The target is an output domain-containing protein from Nitrosopumilus, an archaeon of the TACK group.

Target sequence: MENYTVKRALVAVIIERTLNEFGKAEYREVENRLESEYGIYFTDCLENPEYFKRVIQDIYGNAHKQILEKINDYLGELREQKDYSDFIKILEHTN

Starting binder, a nanobody numbered sequentially along the chain shown: EVQLVESGGGLVQAGGSLRLSCVASGITSSNQLYAWYRQPPGNERDWVATIHRDITAYADSVKGRFTVSRDNAKNTLYLQMNSLEPEDTATYYCWDLVREIWGQGTLVTVSS

Folding the sequences together gives this model.
């Protein structure tokens, strides 16, 4: 049965929690950029990792690597599941 | 063998509260990834809430009204349901997302 809704929701909460820890102004800017540029929300980032990656690279510059590290920490053992590991691999892929 | 047993369902008036329990048993439970689903009469199962460690996520329809939590000492997952509405009427299931195991379900009926 479909449990992808759960994965989308967990990833969204992890992203929101992570970004809030790095600053509410930047959190809101990411939210706004995802919506304005791609028409997506945090709940869409699991299936749109490239859009999310681009936005956090633009807003945080090199500090986006600290964002990814924290997302990895929150994911923990979830990374053993393919959907989560594929998501993080795309985010970690350098230009 | 891992088993999930839900309890705490019943009949409640709109605006009321219930707390559901899901007891997990079996060999080693380092698993910290569980969910609550519900199946309204005549409808498909809908996701309600998920807990991963101390991270929780909720369906929009229950945000602010429902809270998922866990007591590791008792191997028990809870769903606190407040401000219940007739639309919350359903059989509630807990789900082990790692082992893909369902509980038997517990019926919640919310009367207007």
């Amino acid at each position: 049965m479909e449990n992808y809704t759960v994965k989308r929701a967990l990833v969204a909460v992890i992203i929101e929690r992570t970004l809030n820890e790095f600053g509410k102004a930047e959190y809101r800017e990411v939210e706004n950029r995802l919506e304005s540029e791609y028409g997506i929300y945090f709940t869409d980032c699991l299936e749109n990792p490239e859009y999310f990656k681009r936005v956090i690279q633009d807003i945080y510059g090199n500090a986006h690597k600290q964002i990814l590290e924290k997302i990895n920490d929150y994911l923990g053992e979830l990374r053993e599941q393919k959907d989560y590991s594929d998501f993080i691999k795309i985010l970690e892929h350098t230009n | 063998e891992v088993q999930l047993v839900e309890s705490g369902g019943g009949l409640v008036q709109a605006g009321g509260s219930l707390r559901l329990s899901c007891v997990a048993s079996g060999i080693t439970s380092s698993n910290q990834l569980y969910a609550w689903y519900r199946q309204p009469p005549g409808n498909e199962r809908d996701w309600v809430a998920t807990i991963h460690r101390d991270i929780t996520a909720y369906a929009d329809s229950v945000k602010g009204r429902f809270t998922v939590s866990r007591d590791n000492a008792k191997n028990t997952l809870y769903l606190q349901m407040n401000s219940l509405e007739p639309e919350d009427t359903a059989t509630y299931y807990c789900w082990d997302l790692v082992r893909e195991i369902w509980g038997q379900g517990t019926l919640v009926t919310v009367s207007s």

Every structure and every binding outcome described here is computed, and none has been measured.

### Candidate 1: Arg53 to Ser

Arg53 of the binder, in CDR2, becomes serine. The modelled interaction gets weaker, and the starting design stays as the reference. In the reference, the Arg53 side chain hydrogen-bonds to the backbone of the target's Asp73 and forms a salt bridge with the target's Glu77. The model of the serine version is too uncertain to show what replaces these contacts. A likely reason for the decline is that serine is short and uncharged, so it cannot pair with the acidic Glu77 as arginine does.

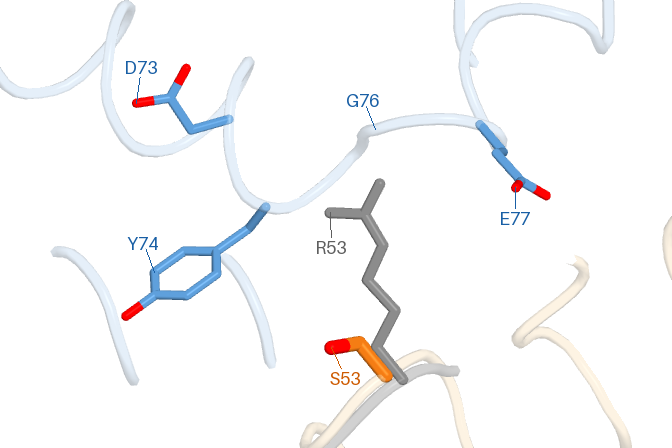
Close-up of the binder's Arg53 to Ser, with the old side chain in gray, the new one in orange and the target's Asp73, Tyr74, Gly76 and Glu77 in blue. Throughout, dashed lines are the polar contacts of just the one model drawn; the text follows the consensus of the predictions, so the two can differ.

### Candidate 2: Ser29 to Leu

Ser29, in CDR1 of the binder, is replaced by leucine. Predicted affinity is about the same, so the mutation is not carried forward. Neither serine nor leucine makes a lasting contact with the target here. Small changes appear elsewhere: the binder's Ile55 now also packs on the target's Leu10, while the binder's Thr50 lets go of that residue, and the binder's Trp95 reaches the target's Met1. The most plausible reading is that a greasy side chain gains little where it has no target surface to cover.

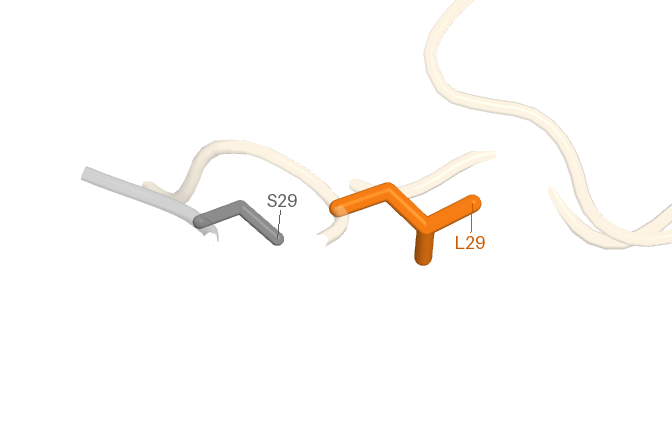
Close-up of the binder's Ser29 to Leu, with the old binder laid onto the new pose and no target residue near enough to be drawn.

### Candidate 3: Asp54 to Asn

In CDR2 of the binder, Asp54 changes to asparagine. Predicted affinity decreases, and the reference keeps its aspartate. Asp54 forms a salt bridge with Arg17, a basic residue on one of the target's helices. Asparagine is almost the same size but carries no charge. No reliable placement of the new side chain is available, yet the chemistry suggests a simple cause: without the negative charge, the ionic pairing with Arg17 is gone.

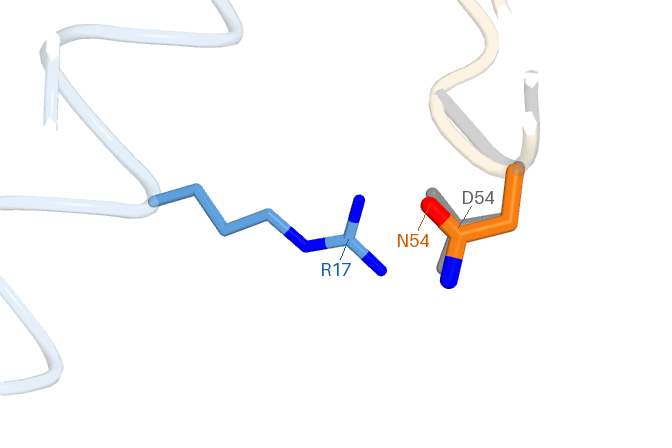
Close-up of the binder's Asp54 to Asn beside the target's Arg17.

### Candidate 4: Arg53 to Lys with Ala57 to Asp

Two CDR2 mutations arrive together: Arg53 to Lys and Ala57 to Asp. The modelled interaction gets far weaker, and neither mutation is kept. In the reference, Arg53 holds the backbone of the target's Asp73 and the side chain of its Glu77, while Ala57 packs on the target's Ala9. The new contacts cannot be read with confidence. Lysine keeps the positive charge, whereas aspartate brings a negative charge to a spot that had been a small nonpolar contact, which may be costly. Still, the pair is tested only as a pair, so the loss cannot be assigned to either one.

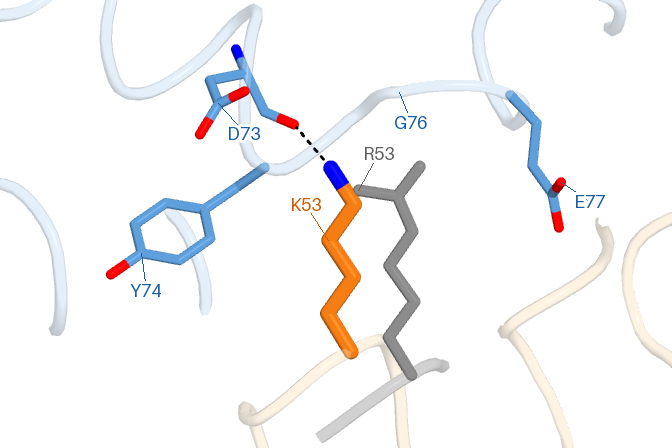
Close-up of the binder's Arg53 to Lys, with the target's Asp73, Tyr74, Gly76 and Glu77.

### Candidate 5: Leu33 to Val with Ile55 to Val

Here two binder residues are trimmed to valine: Leu33 in CDR1 and Ile55 in CDR2. Predicted affinity decreases sharply, leaving the reference unchanged. Leu33 packs on the target's Leu78, and Ile55 sits against the target's Val13, Ile14 and Tyr74. Both replacements stay nonpolar, but each is smaller, so lost hydrophobic contact is a reasonable suspicion. The model does not settle where either valine ends up, and this candidate alone cannot say which position matters more.

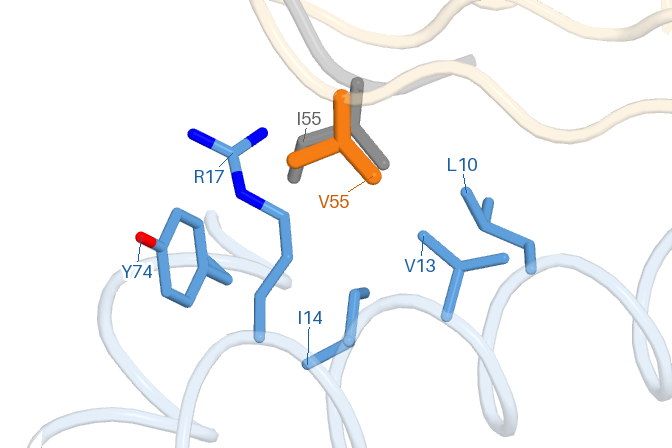
Close-up of the binder's Ile55 to Val, with the target's Leu10, Val13, Ile14, Arg17 and Tyr74.

### Candidate 6: Ala57 to Trp

Ala57 of CDR2 is exchanged for tryptophan, the largest of the amino acids. The modelled interaction gets much weaker, and alanine remains in the reference. Ala57 packs on the target's Ala9, one small side chain against another. The tryptophan has no dependable position in the model. Size is the probable problem: a side chain this large is hard to fit where the binder and a target helix meet through two alanines.

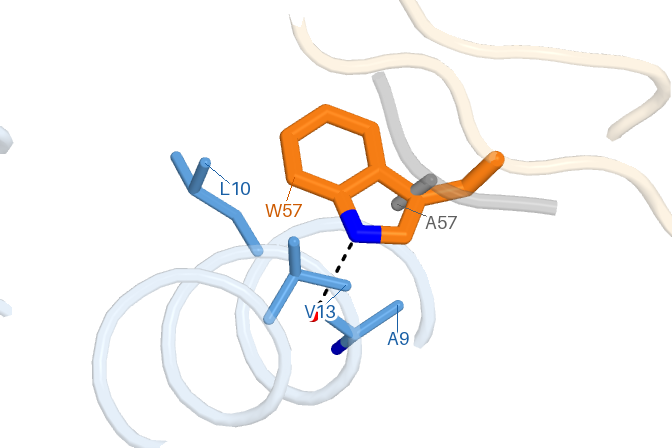
Close-up of the binder's Ala57 to Trp, with the target's Ala9, Leu10 and Val13.

### Candidate 7: Arg53 to Lys with Asp54 to Ala

This candidate changes two neighbors in CDR2, Arg53 to Lys and Asp54 to Ala. Predicted affinity falls a long way, so both original residues stay. The reference uses Arg53 to contact the target's Asp73 backbone and Glu77, and Asp54 to pair with the target's Arg17. Alanine has no charge to offer Arg17, which probably contributes, in line with the weaker prediction for asparagine at the same position. How much the lysine adds is unknown, because it has not been tried alone, and the contacts of the new pair are not resolved.

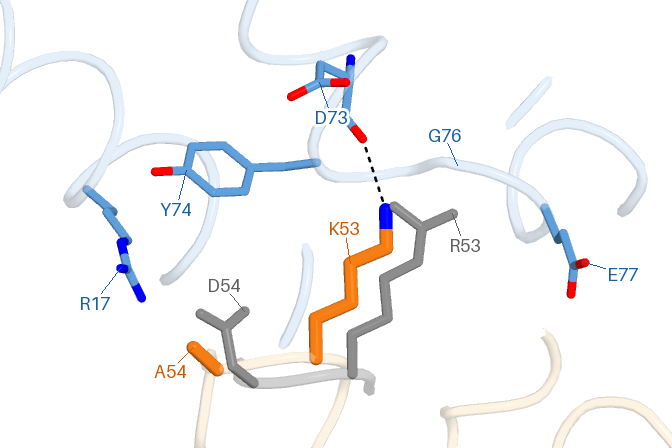
Close-up of the binder's Arg53 to Lys and Asp54 to Ala, with the target's Arg17, Asp73, Tyr74, Gly76 and Glu77.

### Candidate 8: Leu97 to Asp with Arg99 to Asp

Two CDR3 residues of the binder become acidic: Leu97 to Asp and Arg99 to Asp. The modelled interaction gets stronger, and both mutations pass into the reference. Leu97 had packed on the target's Val6; Asp97 instead forms a hydrogen bond with the target's Gln81. Position 99 has no lasting target contact before or after. Nearby, the binder's Ile55 gains the target's Leu10 as Thr50 loses it. The new polar pairing with Gln81 may account for part of the gain, but the two mutations are never separated, so a contribution from Asp99 remains possible.

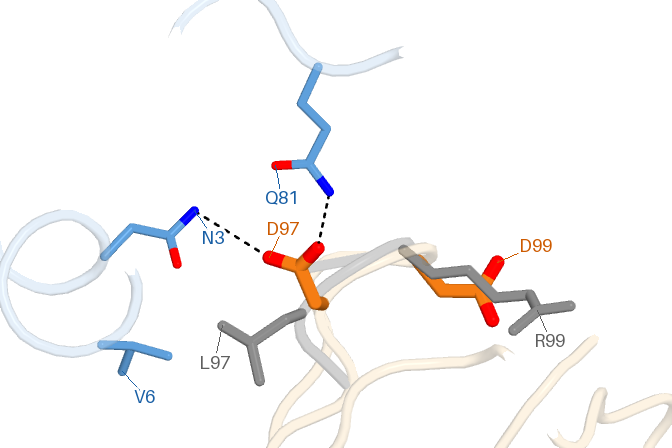
Close-up of the binder's Leu97 to Asp and Arg99 to Asp, with the target's Asn3, Val6 and Gln81.

### Candidate 9: Asn31 to Arg

Asn31, in CDR1 of the binder, gives way to arginine. Predicted affinity hardly moves, and the reference keeps asparagine. Both side chains pack on the target's Glu77. Arginine's positive charge might be expected to help beside an acidic residue, but the model shows no salt bridge between them. That absence fits the flat result: the contact is much the same with either side chain.

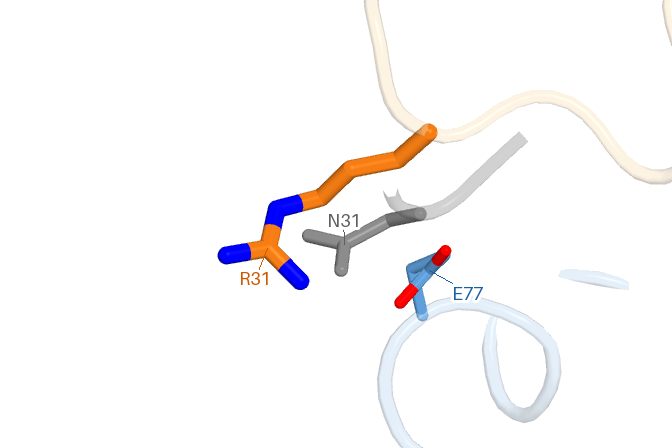
Close-up of the binder's Asn31 to Arg beside the target's Glu77.

### Candidate 10: His52 to Tyr

His52 of CDR2 turns into tyrosine. Predicted affinity increases, and Tyr52 joins the reference alongside Asp97 and Asp99. The histidine packs on the target's Leu10 and Leu78, and its side chain hydrogen-bonds to the backbone of the target's Tyr74 and Leu75. Tyrosine keeps both leucines, adds packing on Leu75, and hydrogen-bonds to the backbone of Leu75 and Glu77. The improvement plausibly comes from tyrosine's larger aromatic ring, which covers more of this leucine-rich patch while its hydroxyl still allows hydrogen bonding.

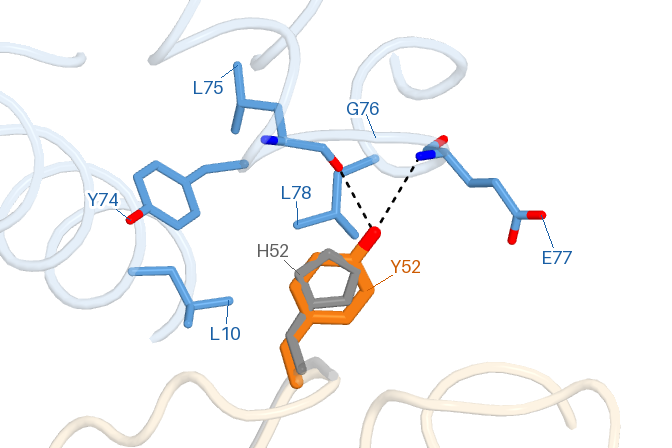
Close-up of the binder's His52 to Tyr, with the target's Leu10, Tyr74, Leu75, Gly76, Glu77 and Leu78.

### Candidate 11: Trp95 to Gln

In CDR3, Trp95 of the binder is swapped for glutamine. The modelled interaction is essentially unchanged, and tryptophan stays. Against this reference, Trp95 makes only marginal contact with the target's Asn3, and glutamine does no more. A large aromatic side chain can matter a great deal when it is buried against a partner; here it seems to have little contact to lose, which would explain why its removal costs almost nothing in the prediction.

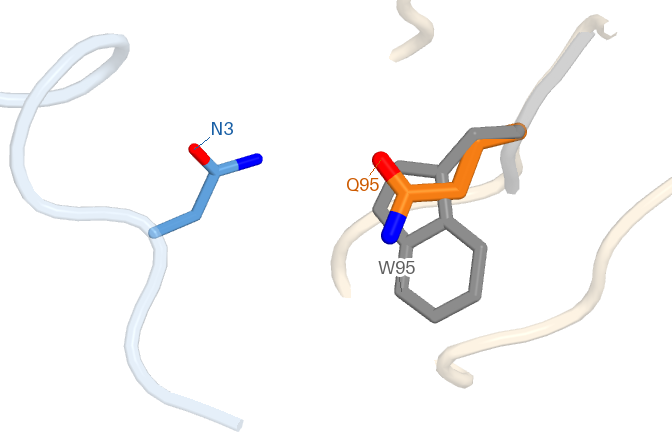
Close-up of the binder's Trp95 to Gln beside the target's Asn3.

### Candidate 12: Leu33 to Val

Leu33 of CDR1 is shortened to valine, this time alone. The modelled interaction gets stronger, and Val33 enters the reference. Leu33 had only grazed the target's Leu10 and Leu78, whereas Val33 packs on both. Other contacts shift too. The binder's Asn31 packs on the target's Glu77, and Tyr37 packs on the target's Glu2 and hydrogen-bonds to its backbone; in exchange, Trp47 loses Val6 and Tyr52 loses its hydrogen bond to the Glu77 backbone. Valine's smaller size may allow a closer fit. The result also hints that Ile55 to Val did the damage in the earlier pair, although the reference has changed since then.

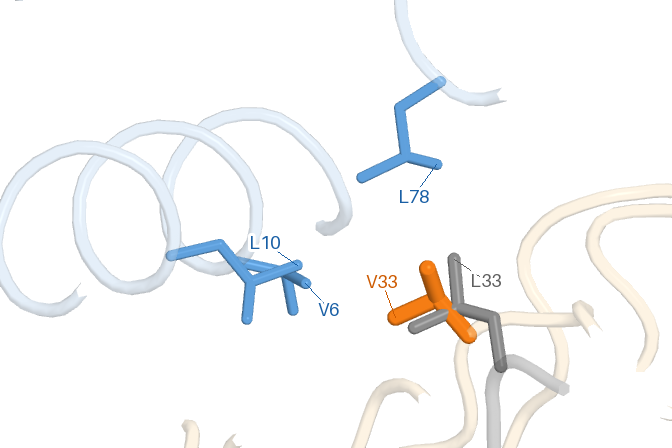
Close-up of the binder's Leu33 to Val, with the target's Val6, Leu10 and Leu78.

### Candidate 13: Ser30 to Glu

Ser30, another CDR1 residue of the binder, is replaced by glutamate. Predicted affinity stays level, so serine remains. Neither side chain settles against the target. The mutation adds a negative charge, but with no target residue in steady contact, that charge probably has no close partner to attract or repel.

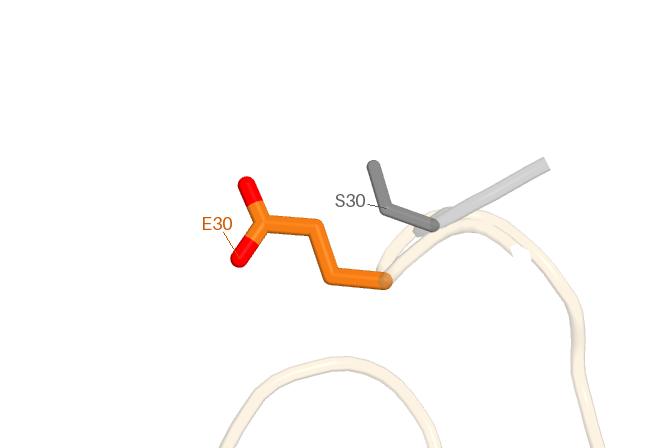
Close-up of the binder's Ser30 to Glu, with no target residue near enough to be drawn.

### Candidate 14: Thr56 to Ile

Thr56, in CDR2 of the binder, becomes isoleucine. The prediction shows no real change, and the reference is kept as it is. Threonine lies at the margin of the interface, with only slight contact to the target's Val13, and isoleucine sits there in the same way. Greater hydrophobicity could favor a valine neighbor, but the contact does not grow, which is likely why predicted affinity does not either.

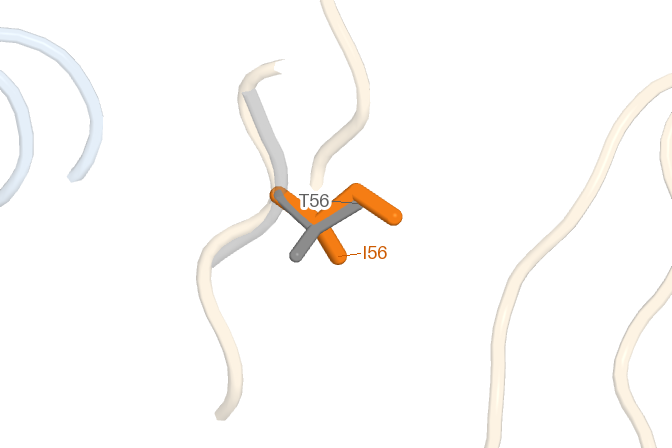
Close-up of the binder's Thr56 to Ile, with no target residue near enough to be drawn.

### Candidate 15: Ala57 to Leu

Position 57 in CDR2 is tested again, now with alanine changed to leucine. The modelled interaction gets far weaker, and alanine is retained. Leucine actually touches more of the target, packing on Leu10 as well as Ala9, but the whole binder shifts. Asn31 loses Glu77, Val33 loses Leu10, and Tyr37 loses its hydrogen bond to the Glu2 backbone. Some contacts appear in return: Trp47 packs on Val6, Tyr52 hydrogen-bonds to the Tyr74 backbone, and Arg53 to the Asp73 backbone. The extra bulk probably pushes the binder out of its preferred position, at a price the new contacts do not repay.

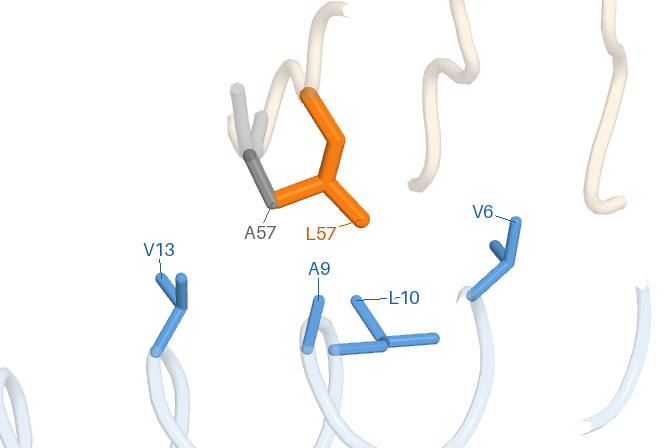
Close-up of the binder's Ala57 to Leu, with the target's Val6, Ala9, Leu10 and Val13.

### Candidate 16: Ser30 to Glu with Gln32 to Arg

Two CDR1 mutations are combined, Ser30 to Glu and Gln32 to Arg. Predicted affinity is again about the same, and neither is adopted. None of the four side chains, old or new, holds a stable contact with the target. One mutation adds a negative charge and the other a positive one, yet both appear to lie too far from the target for charge to count.

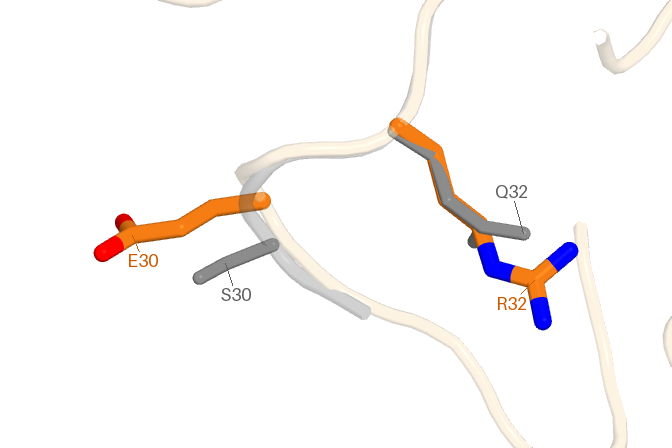
Close-up of the binder's Ser30 to Glu and Gln32 to Arg, with no target residue near enough to be drawn.

### Candidate 17: Ile55 to Tyr

Ile55 of CDR2 is replaced by tyrosine. Predicted affinity decreases, and isoleucine stays in the reference. On contacts alone this is surprising: Tyr55 still packs on the target's Val13, Ile14 and Tyr74, and it adds both packing and a hydrogen bond to Arg17. The one recorded loss is the binder's Tyr52 coming off the target's Leu75. Tyrosine's bulk may disturb its surroundings, but the contacts do not fully explain the result.

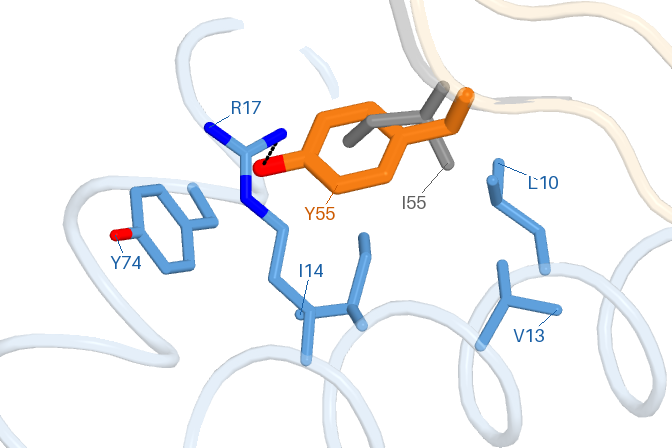
Close-up of the binder's Ile55 to Tyr, with the target's Leu10, Val13, Ile14, Arg17 and Tyr74.

### The best design overall

The strongest candidate by prediction carries Leu33 to Val, His52 to Tyr, Leu97 to Asp and Arg99 to Asp. Its modelled interaction is far stronger than that of the starting design, and its interface is predicted with confidence.

Final binder sequence: EVQLVESGGGLVQAGGSLRLSCVASGITSSNQVYAWYRQPPGNERDWVATIYRDITAYADSVKGRFTVSRDNAKNTLYLQMNSLEPEDTATYYCWDDVDEIWGQGTLVTVSS

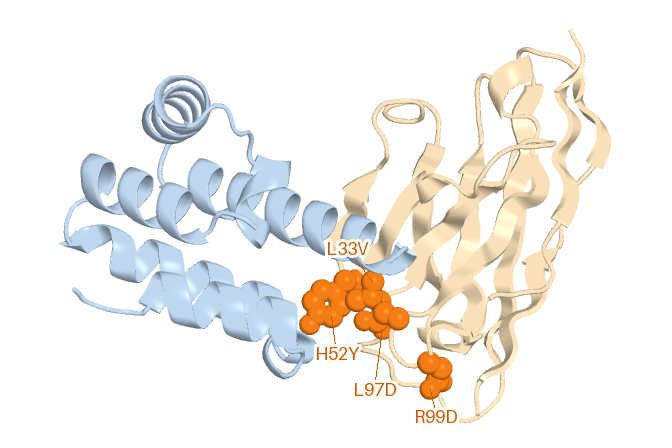
The whole final complex, with the target in pale blue, the binder in pale orange and the side chains that differ from the start shown as orange spheres.

### What this target wants from a binder

The predictions favor a nonpolar center framed by a few well-placed polar contacts. CDR2 carries much of it. Position 52 does best with tyrosine, an aromatic side chain that packs on the target's Leu10, Leu75 and Leu78 and can also hydrogen-bond to backbone. Position 55 favors isoleucine against Val13, Ile14 and Tyr74: tyrosine is predicted to be weaker, and valine is doubtful, having failed only as part of a pair. Position 57 needs to stay small beside Ala9, since leucine and tryptophan both cost a great deal; aspartate also looks unwise, though it was tested only together with another mutation.

Charge matters at position 54, where aspartate pairs with the target's Arg17 and asparagine is predicted to be weaker. Arg53 is worth keeping with caution. Serine weakens the starting design and lysine appears only in poor pairs, but the final interface shows no steady contact from this arginine.

In CDR1, valine at position 33 suits Leu10 and Leu78 in the improved design. In CDR3, aspartate at position 97 offers a hydrogen bond to Gln81, though its benefit cannot be separated from that of Asp99. Framework residues Tyr37 and Trp47 add contacts around Glu2, Thr5, Val6 and Ala9, but neither has been varied.

Mutations at positions 29, 30, 32 and 56 bring no predicted gain, as they have little or no contact with the target. The broader lesson is to match size and charge to the target surface rather than to count contacts: at positions 55 and 57, larger side chains touch more of the target and are still predicted to bind less well.